# An antibody Fv against a HicA family toxin

The target is a HicA family toxin from a type II toxin-antitoxin system of Hyphomicrobiales; the sequence may cover just one domain of the protein.

Target sequence: MHNKRLEAFRNDPAGAWTPADFEITASQYAIKFRKVTGTHVVFTHPSVPNCVAIPMKAQVRSVHVKAFVAMVDLMDELDK

Starting Fv, heavy and light variable domains: VH: QVQLQQSGTELKKPGASVKISCKATGYTFTRHVMEWIKQRPGHGLEWIGEINLRNGEINYNENFKGKATFTANTSSNTVYMQLSSLTSEDSAVYYCARKSHSKYFAYWGQGTLVTVSA VL: DIVMTQSQKFMSTSVGDRVSVTCKASQNVGFMLAWYQEKPGQSPKTLIYSAENRESGVPDRFTGSASGTDFTLTITNVQSEDLAEYFCQQYKDLPYTFGGGTKLEIK

The two are predicted to dock like this:
């Protein structure tokens, strides 16, 4: 597997993940993100129709971790 | 899977023009950006420019403005590059390459040799 | 324009060795650095993207690393099929620019 953090998200979505953990990975895949006034971080990419919004909480819920991984997987599928 | 098939070798006289094609298969043509790269022996690789097939935007390297012109035919999934007013300095292998959604050049065509001689 | 410098034009090594190809950017490119392999008679192939990420299907003996504006492609356990020219490329800013290339010869 090419990206250790992405695989860690995939293998343990219920882990102790924070919004910052996704910002580093997003930059490595050219996924843009913006912080919405202390409430959430929104991840977007022009080639993917849906965005991923992650609440700014101490721990990111597994549903949001899975959504982020699915965004990267869709980018990879669209590149094939 | 993803394939970029370029047109064949071109032999041209100085002052002529040439049009190189790059036919894309195995992906959604209009969701991606196509790059053009020049490779001359002893001069390495030089980015010529790109055409964004999603929105039609074209970016040329300043060094190739007036030399290279990009067009596309979306019904045939083909990108073209025309080189005008050929000189011996235009003798090179020219590649098309598809930009990945992560912005690096993920897939390359086989290259097209252009030779310009009197 | 961002200048990418590969100071070694030629390198010679033997099967089983470790070799490092270096590339220096003239200004900060972040992680937006790729490594390409061009074997004789073949078109370029992507090895590394985002400075450190291996492309699918690339053997794990190819490793990318970065320190500031200095980038390194390391090949361990060199194989005879690694005979190629290796190019770095920045894709942070237009115009995209390439290093001059490093030809790796296998004894």
């Amino acid at each position: 597997m090419h990206n250790k953090r992405l695989e860690a998200f995939r293998n343990d979505p219920a882990g102790a993940w924070t919004p910052a953990d996704f910002e580093i990975t997003a930059s490595q895949y050219a996924i843009k993100f913006r912080k919405v006034t202390g409430t959430h971080v929104v991840f977007t990419h022009p080639s993917v129709p849906n965005c991923v919004a992650i609440p700014m909480k101490a721990q990111v819920r597994s549903v949001h971790v899975k959504a982020f991984v699915a965004m990267v997987d869709l980018m990879d599928e669209l590149d094939k | 899977q993803v394939q970029l098939q370029q047109s064949g070798t071109e032999l041209k006289k100085p002052g002529a023009s040439v049009k190189i094609s790059c036919k894309a298969t195995g992906y959604t043509f209009t969701r991606h950006v196509m790059e053009w790269i020049k490779q001359r022996p002893g001069h390495g690789l030089e980015w010529i420019g790109e055409i964004n097939l999603r929105n039609g935007e074209i970016n040329y390297n300043e060094n190739f403005k007036g030399k290279a012109t990009f067009t596309a035919n979306t019904s045939s999934n083909t990108v073209y590059m025309q080189l005008s007013s050929l000189t011996s300095e235009d003798s090179a292998v020219y590649y098309c390459a598809r930009k990945s959604h992560s912005k690096y050049f993920a897939y390359w065509g086989q290259g097209t040799l252009v030779t310009v001689s009197a | 324009d961002i200048v990418m410098t590969q100071s070694q034009k030629f390198m010679s090594t033997s099967v089983g060795d470790r070799v490092s190809v270096t590339c220096k950017a003239s200004q900060n490119v972040g992680f937006m650095l790729a490594w390409y392999q061009e074997k004789p008679g073949q078109s370029p192939k992507t090895l590394i993207y985002s400075a450190e990420n291996r492309e699918s299907g690339v053997p794990d003996r190819f490793t990318g690393s970065a320190s500031g504006t200095d980038f390194t492609l390391t090949i361990t356990n060199v194989q005879s099929e690694d005979l190629a020219e290796y190019f770095c490329q920045q894709y942070k800013d237009l115009p995209y620019t390439f290093g001059g290339g490093t030809k790796l010869e296998i004894k």

The site on the target combines helical residues (Ile24, Ser27 to Tyr29, Met75, Asp76, Leu78 and Asp79) with loop residues (Met1 to Asn3, Ala30, His45 to Ser47, and Lys80). Numbering runs sequentially along each chain, without an antibody numbering scheme. Antibody residues are marked heavy or light, and unmarked residues are the target's.

All structures and effects on binding here are computed predictions, not measurements. Each round alters the working design, the best one up to that point, and is compared with it.

## Heavy CDR-H3 and the site's rim

Round 1 combines heavy p.Tyr107Glu with light p.Ser56Thr. The tyrosine grazes Asp79 and Lys80, and the serine's backbone hydrogen-bonds to His2. The pair is predicted to be tolerated, with no gain, and is not kept. Neither new residue holds a lasting contact, suggesting that the old ones contribute little here.

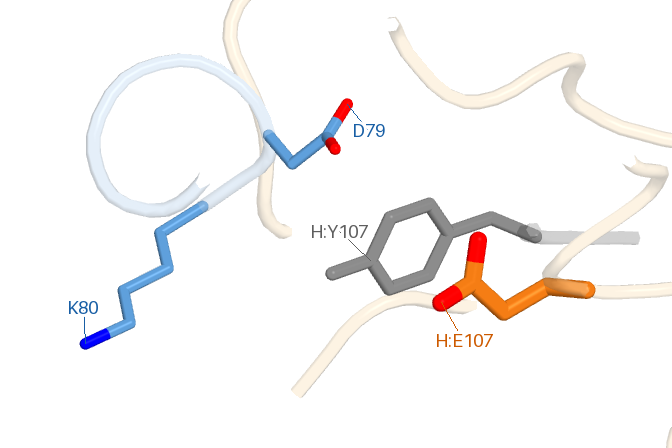
Heavy p.Tyr107Glu beside target Asp79 and Lys80, with the old side chain gray, the new one orange and target residues blue. These views use one predicted model apiece and draw its polar contacts as dashes; the description keeps to bonds found in a majority of the models.

Round 2 makes heavy p.Arg98Pro and heavy p.His101Ile. The arginine forms a salt bridge with Asp79 and bonds to its backbone; the histidine lies against and hydrogen-bonds to His45, Ser47 and Asp79, also touching Leu78. The variant comes out behind in the prediction and is dropped. It cannot be placed reliably, perhaps because two nonpolar side chains now face a polar patch.

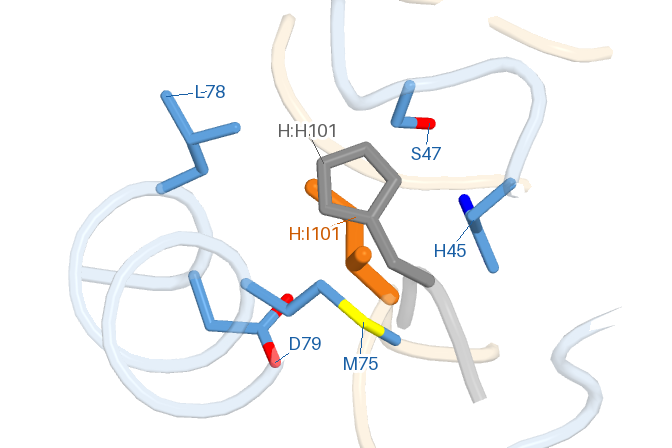
Heavy p.His101Ile with target His45, Ser47, Met75, Leu78 and Asp79.

Round 3 tries heavy p.Ser102Gly, removing a side chain that rests against Tyr29 and hydrogen-bonds to its backbone. The modelled interface deteriorates, so the serine stays. No dependable pose emerges; losing the hydroxyl and loosening the loop could both contribute.

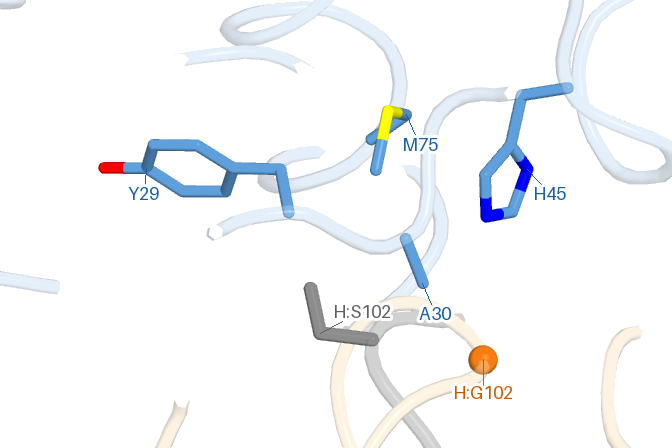
Heavy p.Ser102Gly near target Tyr29, Ala30, His45 and Met75.

## Light CDR-L2 and heavy position 101

Round 4 introduces light p.Ser50Gly. This serine touches Gln28 and hydrogen-bonds to its backbone. The variant comes out far ahead in the prediction and becomes the working design. The glycine bonds to Gln28 through its own backbone, light Phe31 reaches Ile24, and light Glu52 engages Arg5 and Gln28, although heavy Arg98 loses its salt bridge. Removing the side chain probably lets the light chain settle closer against the helix.

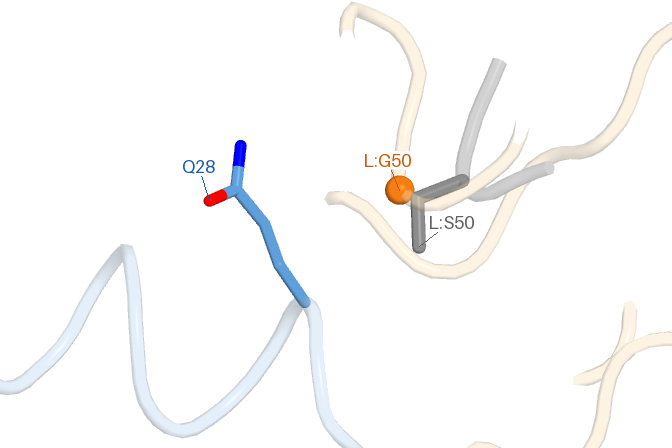
Light p.Ser50Gly beside target Gln28.

Round 5 pairs heavy p.His101Asn with light p.Asn53Thr. The histidine sits against Ser47, Leu78 and Asp79, bonding to His45, Ser47 and Asp79; the light asparagine touches Asn3. The modelled interface improves, and both substitutions are carried forward. Heavy Asn101 keeps those hydrogen bonds and adds side-chain bonds to Asp79 and the Met75 backbone. Light Thr53 bonds to Asn3 and reaches Tyr29. The heavy Arg98 salt bridge returns, while the light Gly50 bond disappears. Better polar pairing may explain the gain, but neither substitution can be credited separately.

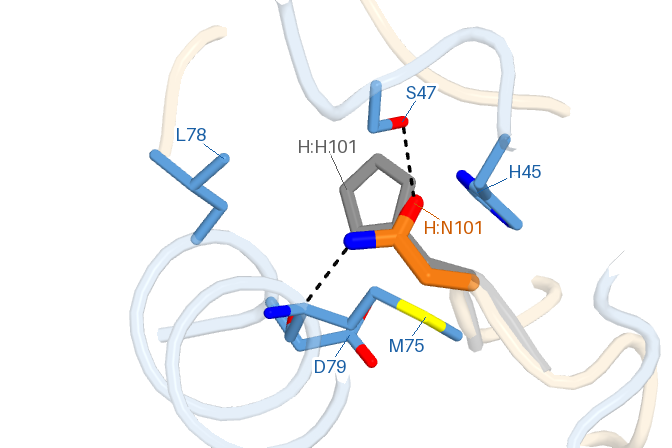
Heavy p.His101Asn among target His45, Ser47, Met75, Leu78 and Asp79.

Round 6 makes light p.Tyr49Ile and light p.Glu52Tyr, replacing a framework ring against Tyr29 and a hydrogen bond to Gln28. The pair is predicted to be severely damaging and is discarded. The isoleucine touches Met1 instead, the new tyrosine only skims Gln28, and light Thr53 also leaves Tyr29. The light chain seems to lose its hold on the helix.

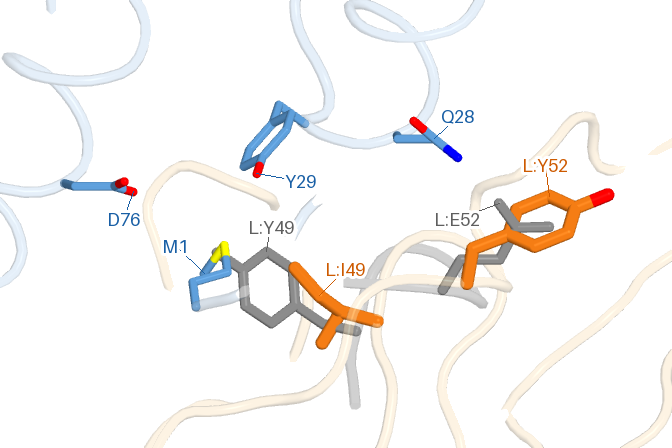
Light p.Tyr49Ile and light p.Glu52Tyr with target Met1, Gln28, Tyr29 and Asp76.

Round 7 tests light p.Gly50His, where the glycine now only brushes Gln28. It is far inferior by the score, and glycine remains. The complex has no trustworthy arrangement, plausibly because a ring cannot fit where even serine appears to crowd the helix.

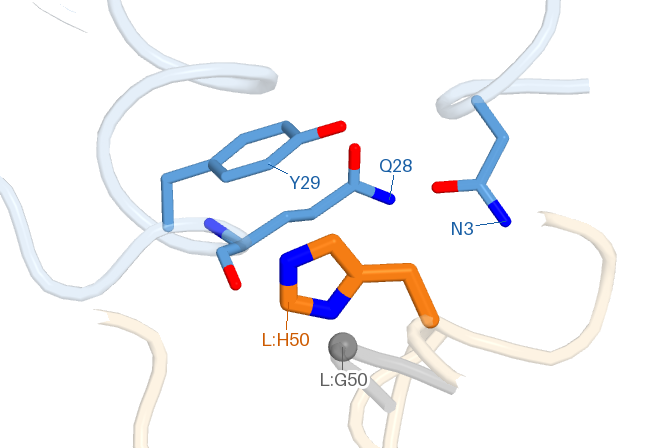
Light p.Gly50His near target Asn3, Gln28 and Tyr29.

Round 8 brings in light p.Tyr49Met alone, again replacing the ring against Tyr29. The prediction is essentially level, so the working design stands. Methionine touches both Met1 and Tyr29, suggesting that a long, flexible hydrophobic side chain can stand in for the aromatic one.

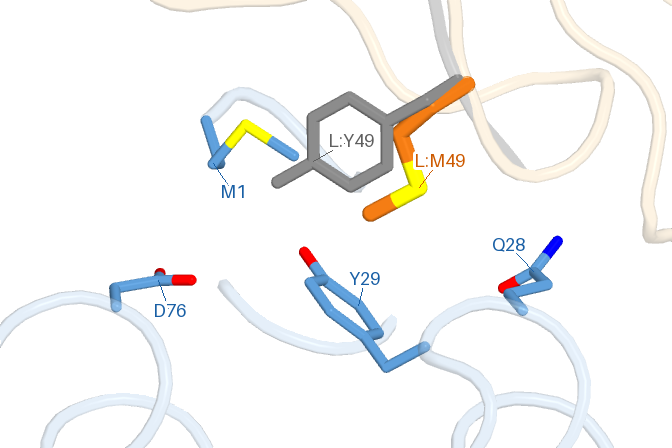
Light p.Tyr49Met with target Met1, Gln28, Tyr29 and Asp76.

Round 9 applies heavy p.Asn101His and light p.Gly50Ser, both starting residues. The asparagine bonds to His45, Ser47, Met75 and Asp79; the glycine grazes Gln28. This variant falls far behind in the prediction and is set aside. Histidine lacks the Met75 bond, and serine regains its Gln28 bond while light-chain contacts with Ile24 and Tyr29 vanish, along with the bond from light Glu52 to Gln28. Round 4 suggests that the serine accounts for at least part of the loss.

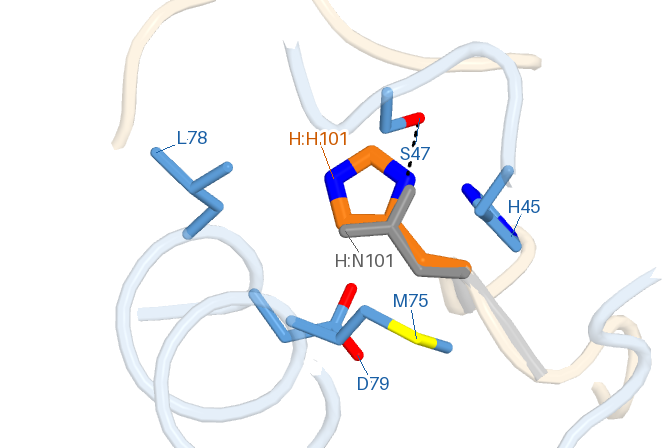
Heavy p.Asn101His among target His45, Ser47, Met75, Leu78 and Asp79.

Round 10 makes light p.Ser56Lys, at a serine now bonded to the Met1 backbone. The substitution is predicted to be tolerated but is not adopted. The lysine gives up that bond and sits near the similarly charged Lys80, so this edge position appears forgiving.

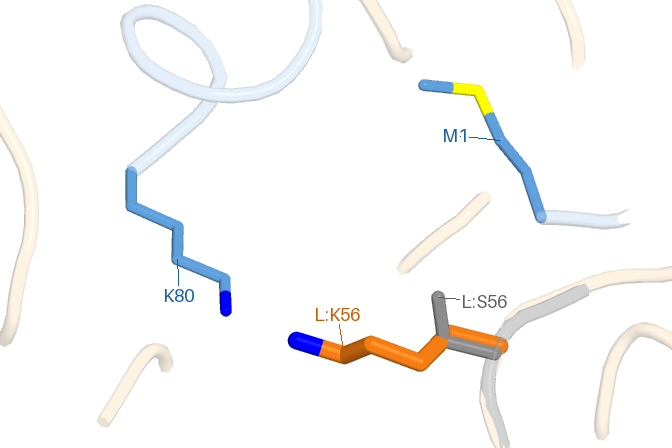
Light p.Ser56Lys near target Met1 and Lys80.

## The heavy-chain loops and their light-chain neighbours

Round 11 tries heavy p.Ser102Asn, at the serine bonded to the Tyr29 backbone. The modelled interface deteriorates sharply, and serine is retained. Asparagine still touches Tyr29 but makes no hydrogen bond there, and heavy Asn101 loses its fit against Met75 and its side-chain bond to Asp79. The larger residue probably displaces the loop.

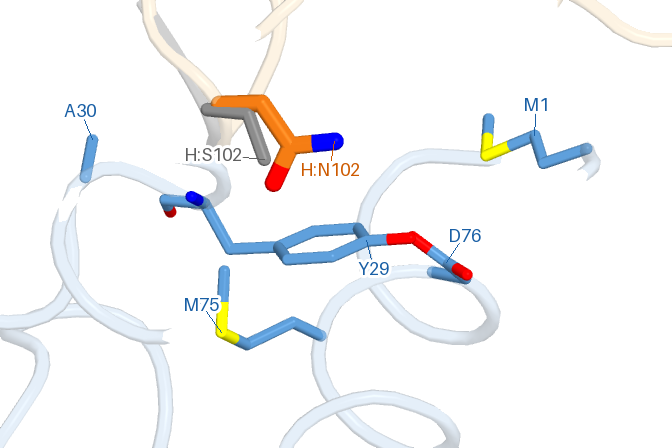
Heavy p.Ser102Asn with target Met1, Tyr29, Ala30, Met75 and Asp76.

Round 12 couples heavy p.Ser102Thr with light p.Glu55Tyr. The serine bonds to Tyr29, whereas the glutamate has only a glancing contact with Met1. The result is far inferior by the score and is not kept. Threonine touches Tyr29 without bonding, despite its hydroxyl; the tyrosine finds no regular partner, and light-chain bonds to Met1 and His2 disappear. The extra methyl may misalign the hydroxyl, though either substitution could be responsible.

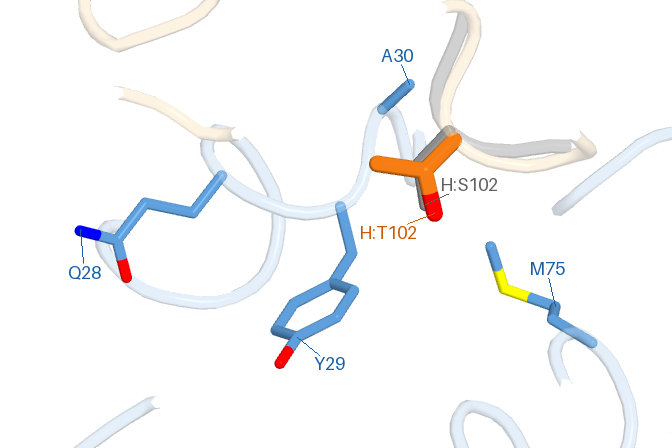
Heavy p.Ser102Thr near target Gln28, Tyr29, Ala30 and Met75.

Round 13 introduces heavy p.Tyr107Lys, where the ring skims Asp79 and Lys80. Predicted binding is about the same, and the tyrosine stays. Lysine makes no persistent contact, like glutamate in round 1, so charge here seems to matter little.

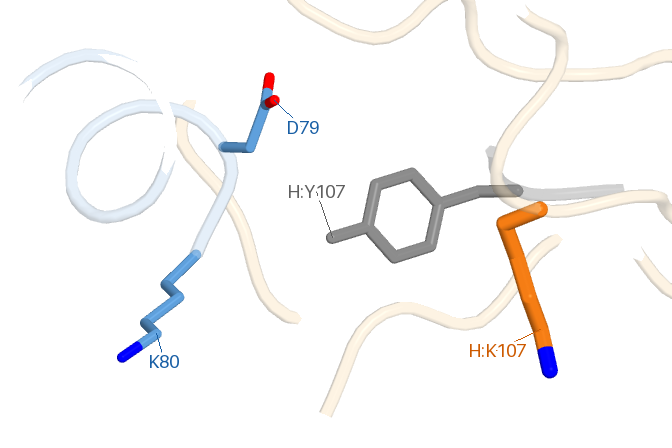
Heavy p.Tyr107Lys beside target Asp79 and Lys80.

Round 14 joins heavy p.Arg54Ile to heavy p.Ser102Asp. The arginine, in CDR-H2, brushes Pro46 and Ser47, and the serine bonds to Tyr29. Together they are predicted to be very damaging and are dropped. No reliable pose is found. Aspartate is a plausible cause, since it is larger than serine and cannot donate a bond to a backbone carbonyl, but it is not tested alone.

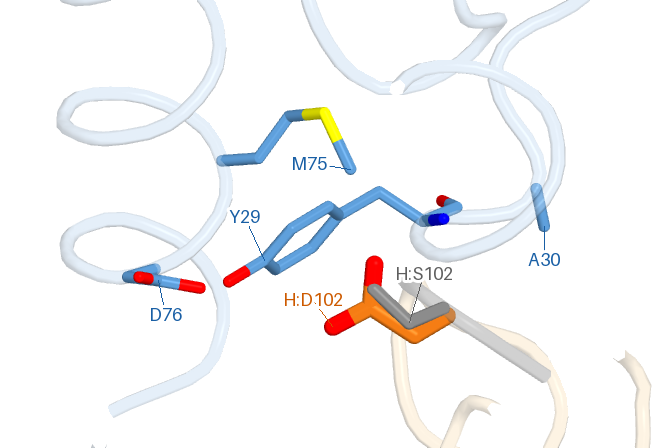
Heavy p.Ser102Asp with target Tyr29, Ala30, Met75 and Asp76.

Round 15 makes heavy p.Arg54Gln by itself, replacing the same faint contact with Pro46 and Ser47. The prediction hardly moves, leaving the working design unchanged. Glutamine has no consistent target contact. The arginine thus looks dispensable, which points further toward the aspartate in round 14.

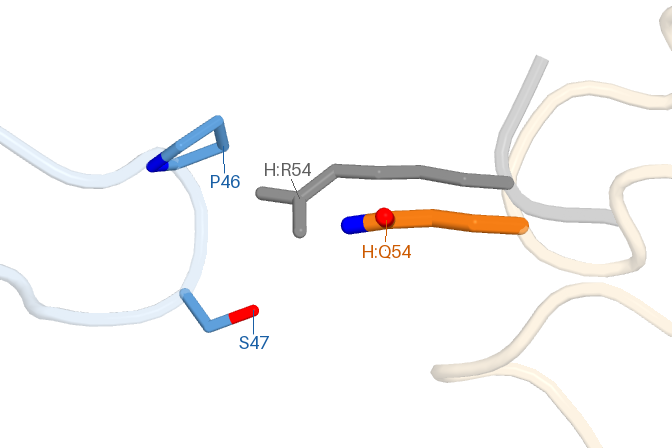
Heavy p.Arg54Gln near target Pro46 and Ser47.

Round 16 combines heavy p.Arg98Tyr and light p.Thr53Lys. The arginine forms a salt bridge and a backbone bond with Asp79; the threonine bonds to Asn3 and touches Tyr29. The variant comes out far behind in the prediction and is discarded. Its placement is too uncertain to read contacts from, though disturbing both sides of the site at once may be the reason.

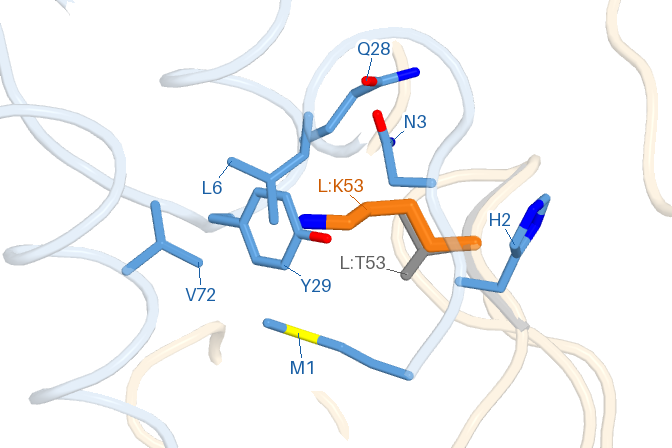
Light p.Thr53Lys, laid onto the working design's pose, with target Met1, His2, Asn3, Leu6, Gln28, Tyr29 and Val72.

Round 17 makes heavy p.His32Val and heavy p.Ala106Lys. The histidine grazes Leu78 and Asp79, and the alanine has no regular target contact. The pair is predicted to be advantageous, and both are kept. Valine stays clear of the target, while lysine lies against Asp79. A positive charge may suit this acidic stretch, but no salt bridge is seen for it and the two effects are not separated.

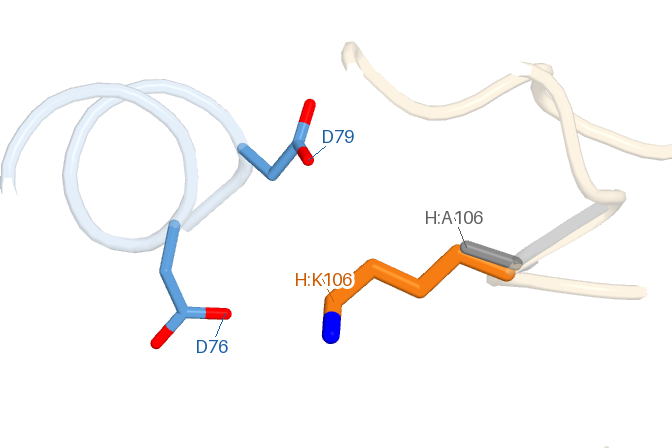
Heavy p.Ala106Lys near target Asp76 and Asp79.

## The resulting complex

The best design overall comes from round 17 and carries heavy p.His32Val, p.His101Asn and p.Ala106Lys with light p.Ser50Gly and p.Asn53Thr. It is far superior to the start by the score, and its interface is predicted with confidence.

Final sequence: VH: QVQLQQSGTELKKPGASVKISCKATGYTFTRVVMEWIKQRPGHGLEWIGEINLRNGEINYNENFKGKATFTANTSSNTVYMQLSSLTSEDSAVYYCARKSNSKYFKYWGQGTLVTVSA VL: DIVMTQSQKFMSTSVGDRVSVTCKASQNVGFMLAWYQEKPGQSPKTLIYGAETRESGVPDRFTGSASGTDFTLTITNVQSEDLAEYFCQQYKDLPYTFGGGTKLEIK

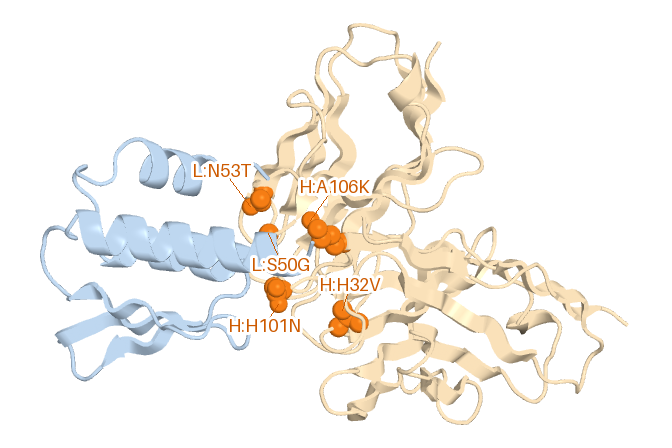
The whole final complex, with the target pale blue, the Fv pale orange and side chains that differ from the start as orange spheres.

## What the target wants from a binder

The predictions favor a compact, polar CDR-H3 tip. Serine at heavy 102 bonds to the Tyr29 backbone, and every variant replacing it fares worse, whether the substitute is smaller or larger. Asparagine at heavy 101 links His45, Ser47, Met75 and Asp79. Heavy Arg98 and Lys106 also meet Asp79, although evidence for each comes only from paired substitutions and the final model lacks the arginine's salt bridge.

On the light chain, the predictions favor glycine at 50, leaving room beside Gln28, and a tyrosine or methionine at 49 against Tyr29. Light Phe31 covers the helix from Ile24 to Gln28, light Glu52 bonds to Gln28, and light Thr53 spans Asn3 and Tyr29. Heavy 54, heavy 107 and light 56 appear more permissive, without any predicted gain from varying them.

The changes to avoid, by these predictions, are adding a side chain at light 50, replacing heavy Ser102, and stripping the polar partners from Asp79 or the contacts from Gln28 and Tyr29.